Antibody Substitutions at the Surface of an XRE Family Regulator

A glutamate on a loop just beyond a helix marked the site, which also held a pair of methionines and several other charged side chains. The target was an XRE family transcriptional regulator from Bacteroidaceae, or possibly one domain of it, and the binder was an antibody Fv. All structures and effects described here came from computation, and none was measured by experiment.

Target sequence: MDLKVKDLIKQKGMTMQQFAEMLGVTRDTLTRNINGNPTLETLERIANALEVDIAELFVRNTPDSEVNGYVKVKGTLYEVHSFEDLRKLLEMDV

Starting binder: VH: QVQLQQSGPELVRPGVSVKISCKGSGYTFTSFSMHWVKQSHAESLEWIGVIYRDGIITNYNQKFKDKATMTVDISSSTAYLELARLTSEDSAIYYCARIYSPRIPGFYWGQGTLVTVSS VL: DIVMTQTPKFLLVSAGDKVTITCKASQSIKNYLTWYQQKPGQSPKLLIYYASNRHTGVPDRFTGSGYGTDFTFTISTVQAEDLAVYFCQQHYSVPPTFGGGTKVEIK

Here is the predicted structure of the unmutated complex.
Amino acid sequence: MDLKVKDLIKQKGMTMQQFAEMLGVTRDTLTRNINGNPTLETLERIANALEVDIAELFVRNTPDSEVNGYVKVKGTLYEVHSFEDLRKLLEMDV
Amino acid sequence: QVQLQQSGPELVRPGVSVKISCKGSGYTFTSFSMHWVKQSHAESLEWIGVIYRDGIITNYNQKFKDKATMTVDISSSTAYLELARLTSEDSAIYYCARIYSPRIPGFYWGQGTLVTVSS
Amino acid sequence: DIVMTQTPKFLLVSAGDKVTITCKASQSIKNYLTWYQQKPGQSPKLLIYYASNRHTGVPDRFTGSGYGTDFTFTISTVQAEDLAVYFCQQHYSVPPTFGGGTKVEIK
Repeated sequence: MDLKVKDLIKQKGMTMQQFAEMLGVTRDTLTRNINGNPTLETLERIANALEVDIAELFVRNTPDSEVNGYVKVKGTLYEVHSFEDLRKLLEMDV
Repeated sequence: QVQLQQSGPELVRPGVSVKISCKGSGYTFTSFSMHWVKQSHAESLEWIGVIYRDGIITNYNQKFKDKATMTVDISSSTAYLELARLTSEDSAIYYCARIYSPRIPGFYWGQGTLVTVSS
Repeated sequence: DIVMTQTPKFLLVSAGDKVTITCKASQSIKNYLTWYQQKPGQSPKLLIYYASNRHTGVPDRFTGSGYGTDFTFTISTVQAEDLAVYFCQQHYSVPPTFGGGTKVEIK
């Protein structure tokens, strides 16, 4: 999962520790979520706390892709290749 | 519906402090940060800072770090901006603002509070 | 800080005219740009977010475009009610910064 959460936190003028406190988690837990395969719920919490659209959390390849990565939804890992894929996952009733 | 209701105009003498309020209603107050913006002239807007959610974390524009103090009172859903040691340069309209939503990151603005510092 | 240079500072136009306002950022802000309208005696109101998206209820005559450093805001057929000051604002990085504003007056 290529996430730019650390860069977004910096753009918002915060440290990782400050943002972890805002989320009510430890810095280590935040680091694991950023570097691993977080749940969609975790991604939504991060995006809401940063006050950004969830799509902004993902690294974009400049010319050829909007989104590229994996998202875990209720224990199942889904591959994501576009913003449309993300929207479909947000609309899942599982 | 979302409302940001600010306290009324202030006419003060130089050297005094003033504290402006902004009451948020129609939404969960702690779900959004609160921003403050100064309008010195019709065409001059400057961001003062942001106070996050429950008020523990703040980020100030360096220009205002020694002038402004932001706080919140969660129990009354009210954000505060205190301006210290006022001078004529502090005469302005002060706005509180929050974003509409993460997907619509523009500001929704309070009605503004006029601060006039008279000699 | 990212400097937003907004031009022109003032326009006097007739109803029906096209208005074009430009904002230039001192570095790339991607599409992280909003446009506001501030009518006399009112607080700013959001017109356009992410450079080109009209906010709910904003008439079609208001459009925005641009990416990176160069942004354009247009009123295709200005109406008397559009008398206002218009501002751009970047929210790409802290501190968010505003353009110097464009006062639009109608003859």

Numbering is sequential along each chain. Binder residues carry the label VH or VL, and unlabelled residues belong to the target. Each variant was made from, and compared with, the working design, meaning the best obtained up to that point.

1. VH Arg103Tyr replaced a CDR-H3 arginine that lay against Asp53. The substitution yielded a binder predicted to grip the target less firmly than the working design. The variant could not be placed reliably on the target. A positive side chain probably suited the neighbouring aspartate better than a neutral ring did.

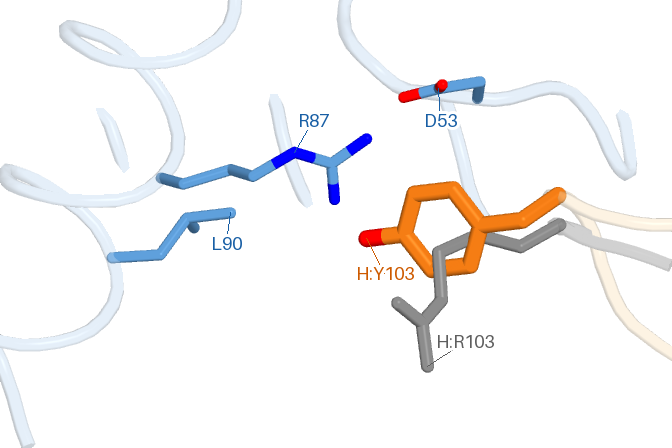
VH Arg103Tyr near Asp53, Arg87 and Leu90, with the old side chain in gray, the new one in orange and target residues in blue. Only one of the repeated predictions is pictured each time, with dashes for its possible hydrogen bonds; the text goes by what most predictions agree on, which may be fewer bonds.

2. VH Tyr52Gln/Ile57Arg altered CDR-H2, where the tyrosine hydrogen-bonded to the Lys12 backbone and rested on Met14 and Met22, and the isoleucine touched Gln18 and Met22. This binder was predicted to underperform the working design by a wide margin. No dependable model of the complex emerged. Both substitutions brought polar groups to the flexible, nonpolar methionines, but their effects could not be separated.

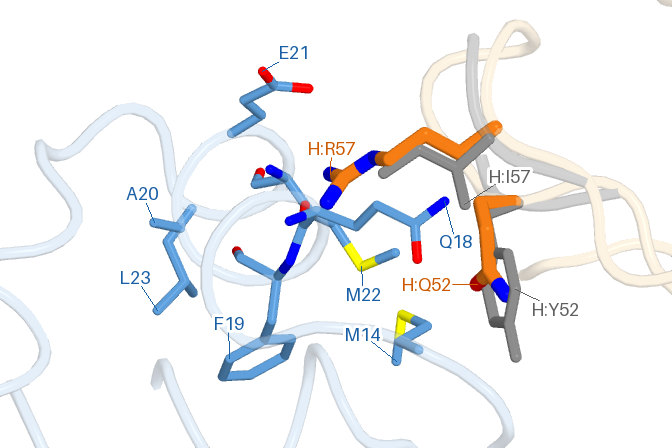
VH Tyr52Gln/Ile57Arg superimposed on the working design's pose, with Met14, Gln18, Met22 and nearby residues.

3. VH Tyr52Asn/Ile99Thr changed the same tyrosine and a CDR-H3 isoleucine that leaned on Glu51. In the presence of this pair, predicted binding appeared greatly diminished. The binder's position was uncertain. Each new side chain was smaller and more polar, so lost packing at either position may have contributed.

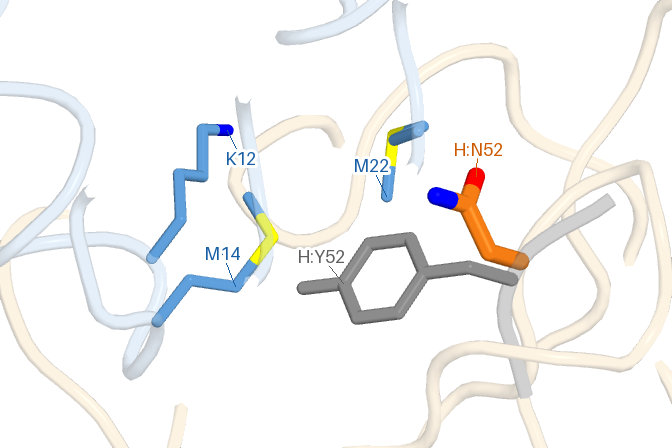
VH Tyr52Asn from this variant, overlaid on the working design's pose beside Lys12, Met14 and Met22.

4. VH Ile57Thr changed only the isoleucine touching Gln18 and Met22. Under this substitution, computed affinity moved downward, and no reliable arrangement was found. Threonine keeps the branching of isoleucine but is shorter and carries a hydroxyl, suggesting that this position needed more hydrocarbon surface.

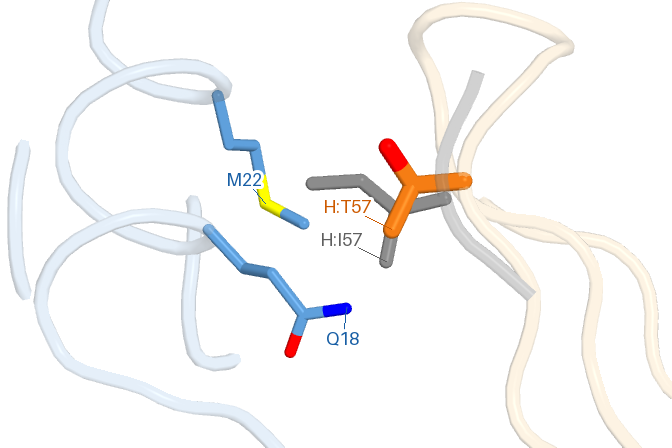
VH Ile57Thr placed on the working design's pose, next to Gln18 and Met22.

5. VH Tyr52Leu/Asn59Arg replaced the tyrosine on the methionines and an asparagine that hydrogen-bonded to the backbone of Lys12 and Gly13. With these substitutions, modelled binding was much worse, and the complex was poorly defined. Leucine was nonpolar but lacked the ring and hydroxyl, while arginine may have been too long to fit against the backbone. Either could have been responsible.

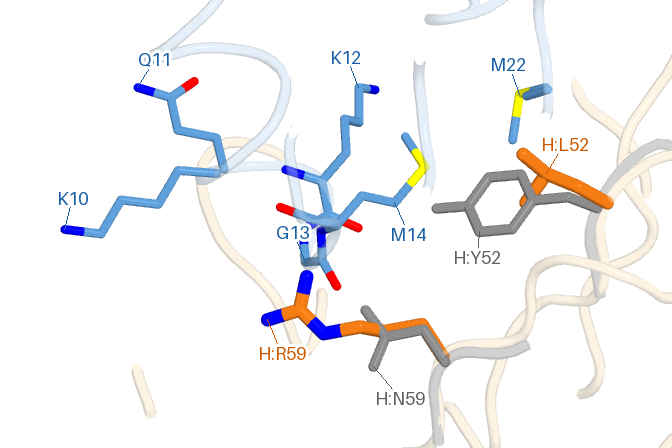
VH Tyr52Leu/Asn59Arg superimposed on the working design's pose, with Lys10 through Met14 and Met22.

6. VH Ser33Thr added a methyl group to a CDR-H1 serine that hydrogen-bonded to Glu51 through both backbone and side chain. It yielded a binder expected to hold the target far less firmly. Since threonine retains the hydroxyl, the extra bulk was the likelier cause, perhaps crowding the glutamate.

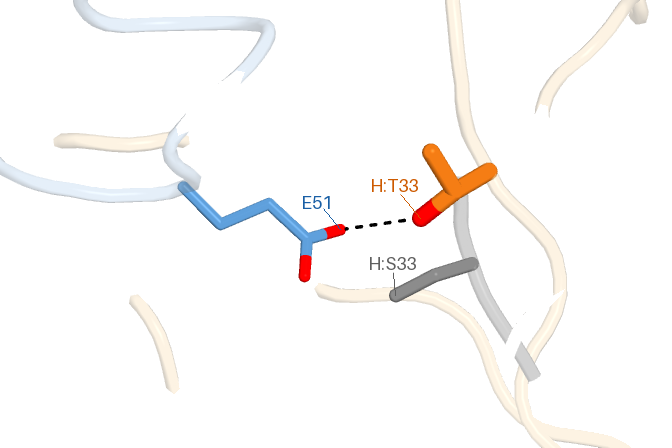
VH Ser33Thr beside Glu51.

7. VH Tyr52Glu substituted the tyrosine alone, at its contact with Lys12, Met14 and Met22. The resulting binder was predicted to fall far short of the working design and had no well-defined position on the target. A carboxylate would probably be costly to bury against methionines, and it could not donate a hydrogen bond to the backbone.

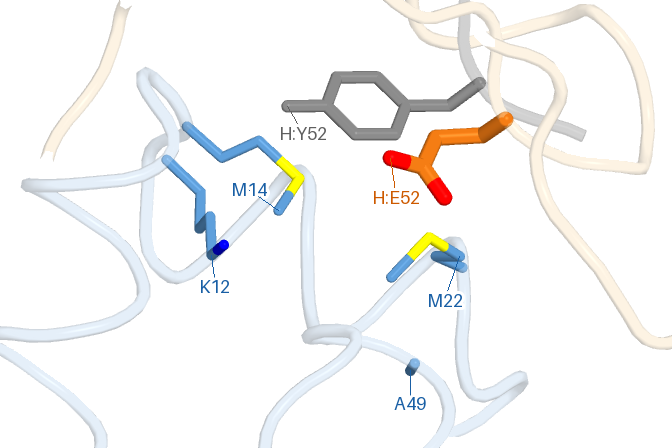
VH Tyr52Glu overlaid on the working design's pose, among Lys12, Met14, Met22 and Ala49.

8. VL Lys30Tyr replaced a CDR-L1 lysine that sat close to Lys4, another positive residue. In its presence, predicted binding appeared enhanced, and this variant became the working design. The tyrosine made no persistent contact with the target, so the benefit probably came from relieving charge repulsion. Elsewhere, VL Tyr50 gained a hydrogen bond to Glu56, and VH Arg103 came to lie against Arg87 despite their like charges.

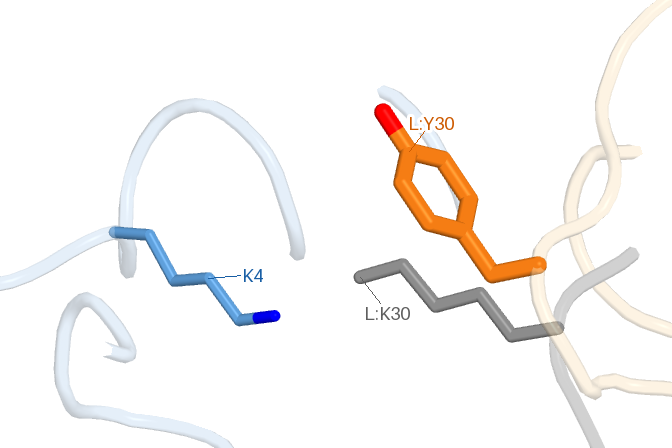
VL Lys30Tyr and the target's Lys4.

9. VH Ser31Gln/Arg53Lys changed a serine that grazed Glu51 and an arginine that now hydrogen-bonded to the Asn48 backbone. Under this pair, computed affinity hardly moved, and the working design was retained. The lysine kept the hydrogen bond and lay against Ala49 and Glu51, while the glutamine only brushed Asn48 and Glu51. VH Arg103 left Arg87. One long, positive side chain seemed able to stand in for another.

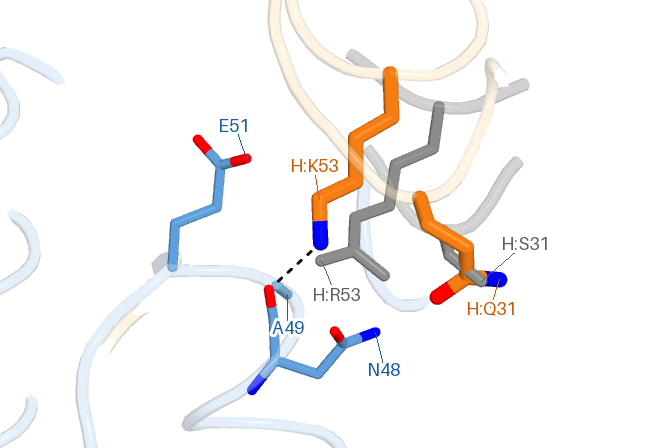
VH Ser31Gln/Arg53Lys with Asn48, Ala49 and Glu51.

10. VH Tyr52Asn was next made on its own, in a working design whose tyrosine covered Met14 and Met22 without the bond to Lys12. Modelled binding was much worse, and the variant could not be positioned with confidence. Asparagine was probably too short and polar to cover the methionines. This substitution might therefore have been enough to explain the loss in variant 3.

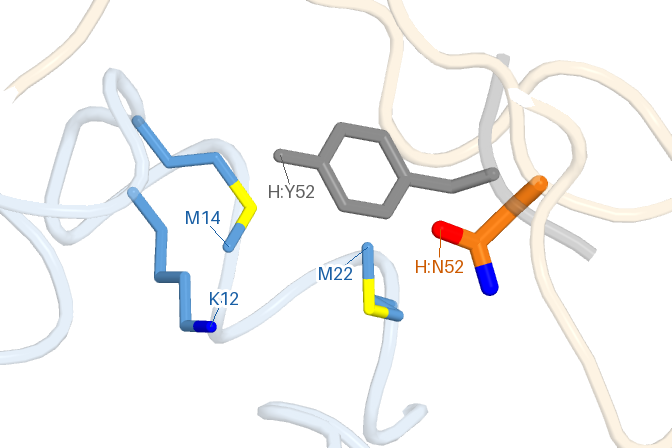
VH Tyr52Asn placed on the working design's pose, near Lys12, Met14 and Met22.

11. VH Arg53Asn/VL Tyr50Glu replaced residues that hydrogen-bonded to the Asn48 backbone and to Glu56, respectively. The pair yielded a binder predicted to grip far less firmly, with no trustworthy model of the complex. The asparagine may have lacked reach, and the new glutamate may have repelled Glu56. Neither effect was isolated.

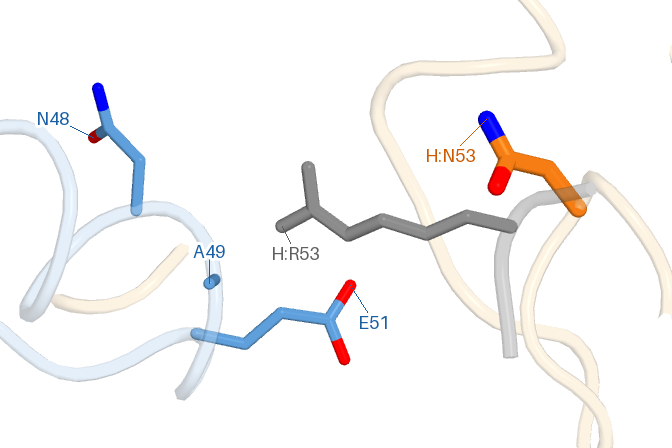
VH Arg53Asn from this variant, superimposed on the working design's pose beside Asn48, Ala49 and Glu51.

12. VH Ser33Thr was made again, now alongside the retained VL Tyr30, with the serine still hydrogen-bonded to Glu51. This binder was predicted to underperform the working design. The threonine preserved both the backbone and side-chain bonds and also pressed against the glutamate. These contacts did not explain the loss, although a tight fit around the added methyl remained plausible.

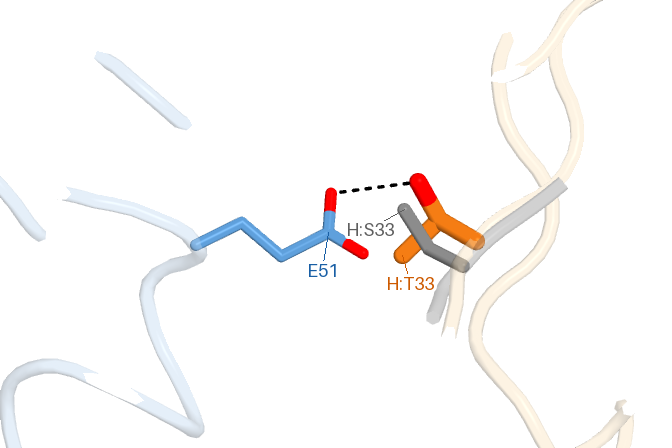
VH Ser33Thr and Glu51 in the design carrying VL Tyr30.

13. VH Tyr52Val/Arg53Lys changed the tyrosine over Met14 and Met22 and the arginine bonded to the Asn48 backbone. In the presence of both, expected binding appeared sharply diminished, and the mode of binding was unclear. Because the lysine had been tolerated in variant 9, valine was the likelier cause, being nonpolar but much smaller than tyrosine.

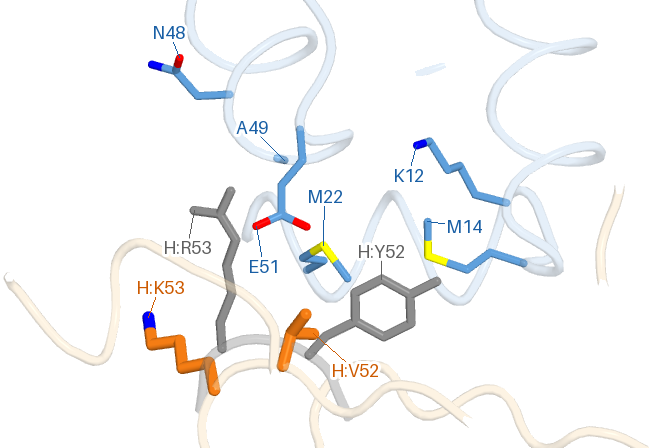
VH Tyr52Val/Arg53Lys overlaid on the working design's pose, with Lys12, Met14, Met22, Asn48, Ala49 and Glu51.

14. VH Phe32Tyr/VL Tyr32Lys replaced a phenylalanine that skimmed Glu51 and a tyrosine that lay against Glu56 and hydrogen-bonded to it. Under these substitutions, computed affinity moved upward, and both passed into the working design. VL Lys32 formed a salt bridge with Glu56, whereas VH Tyr32 remained at the fringe of Glu51. The charge pair offered a plausible explanation, but neither substitution was tested alone.

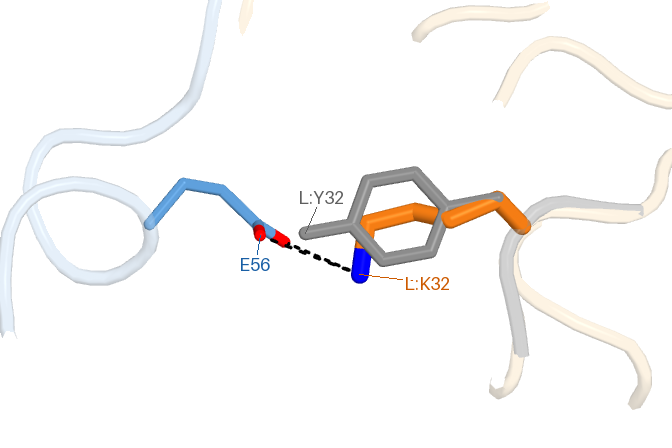
VL Tyr32Lys beside Glu56, with the previous binder superimposed on the new pose.

15. VH Ser33Leu/Arg53Ser changed the serine bonded to Glu51 and the arginine, which in this design rested on Ala49. Predicted binding was much worse. The leucine touched Glu51 without hydrogen-bonding, and the new serine made no lasting contact. The binder also shifted, losing the bonds from VH Tyr52 to Lys12 and from VH Asn59 to Gly13, as well as the contact of VH Ile57 with Gln18. Added bulk at one position and lost reach at the other may both have mattered.

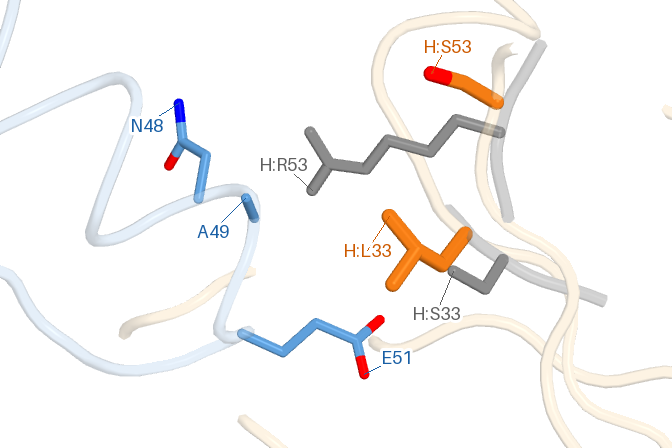
VH Ser33Leu/Arg53Ser near Asn48, Ala49 and Glu51.

16. VH Ser33Asn put a larger polar residue in place of the serine bonded to Glu51. It yielded a binder expected to grip less firmly. The asparagine lay against Glu51 and hydrogen-bonded to its side chain and to the Ala49 backbone. VH His35 gained a bond to Glu51, VH Pro102 touched Asn48, and VL His91 gained a backbone bond to Lys12. However, the serine's backbone bond disappeared, along with the same CDR-H2 contacts lost in variant 15. Accommodating a larger residue apparently cost more than the new contacts returned.

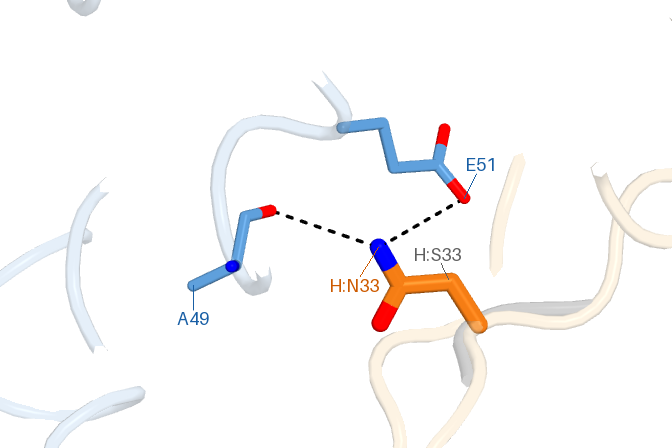
VH Ser33Asn with Ala49 and Glu51, the working design being overlaid on the variant's pose.

17. VH Ile57Leu moved the branch point of the side chain touching Gln18 and Met22. This binder was predicted to outbind the working design and took its place. The leucine lay against Met14 and Gln18, while VH Asp54 now touched Met22 and VL Ser93 touched Gln11. VH Asn59 lost its bond to Lys12. Leucine preserved the hydrocarbon bulk that threonine had lacked, and its shape probably fitted this patch better.

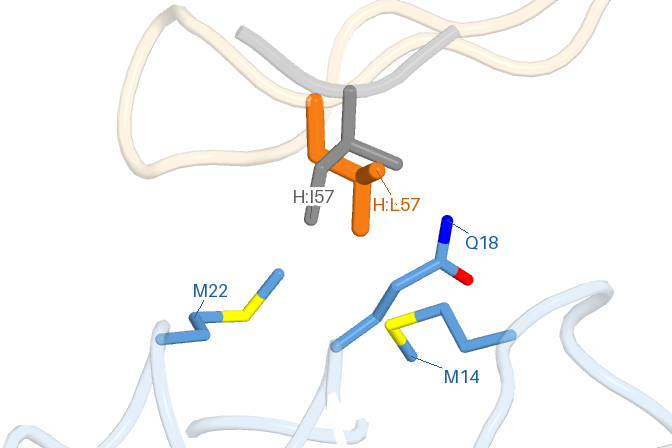
VH Ile57Leu among Met14, Gln18 and Met22.

18. VH Tyr52Phe/Arg53Gln changed the tyrosine, which bonded to the Lys12 backbone and covered the methionines, and the arginine, which bonded to the Asn48 backbone and touched Ala49. In their presence, modelled binding appeared greatly diminished, and no credible complex was obtained. The ring alone did not suffice in this pairing, but the missing hydroxyl could not be distinguished from the lost charge and reach next door.

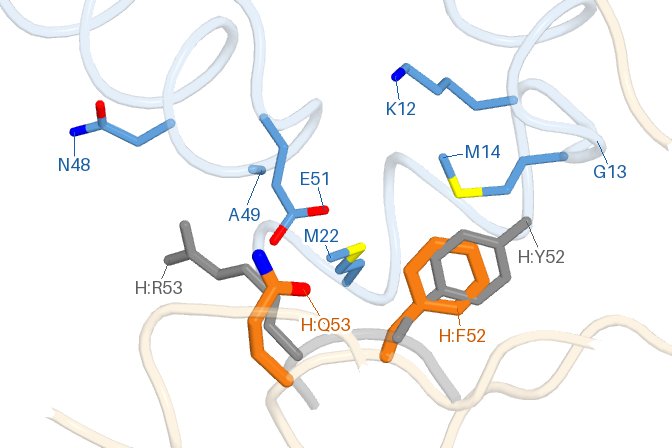
VH Tyr52Phe/Arg53Gln placed on the working design's pose, with Lys12 through Met14, Met22, Asn48, Ala49 and Glu51.

The best design overall was variant 17, which carried VH Phe32Tyr/Ile57Leu and VL Lys30Tyr/Tyr32Lys. It was predicted to bind far better than the starting design, although its interface was modelled with only moderate confidence.

Final binder: VH: QVQLQQSGPELVRPGVSVKISCKGSGYTFTSYSMHWVKQSHAESLEWIGVIYRDGILTNYNQKFKDKATMTVDISSSTAYLELARLTSEDSAIYYCARIYSPRIPGFYWGQGTLVTVSS VL: DIVMTQTPKFLLVSAGDKVTITCKASQSIYNKLTWYQQKPGQSPKLLIYYASNRHTGVPDRFTGSGYGTDFTFTISTVQAEDLAVYFCQQHYSVPPTFGGGTKVEIK

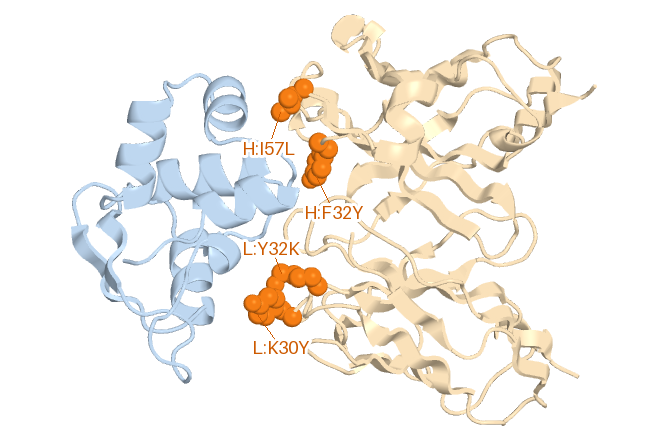
The whole final complex, with the target in pale blue, the binder in pale orange and side chains that differ from the start as orange spheres.

The predictions favored close-fitting side chains at Glu51 and at the methionines. Glu51 was best met by the small hydroxyl side chain of VH Ser33, and larger residues fared worse even when they could hydrogen-bond. The patch formed by Met14, Gln18 and Met22 favored tyrosine at VH 52, where every variant with a replacement was far worse, and a sizeable aliphatic residue at VH 57, preferably leucine.

Around these, the predictions favored complementary charge: arginine at VH 103 for a salt bridge to Asp53, lysine at VL 32 and a hydrogen-bonding VL Tyr50 for Glu56, and a neutral residue at VL 30 near Lys4. A long, positive side chain appeared to suit VH 53, beside Asn48 and Ala49. The final model also held the target's backbone through VH Asn59 at Gly13, VH Pro102 at Asp53 and VL Val94 at Gln11, with VH Ile99 against Glu51 and VL Tyr92 bonded to Gln11, though none of these binder positions was varied alone. The features to avoid, by these predictions, were added bulk at VH 33, small or polar replacements against the methionines, and like charges facing each other, as at Lys4.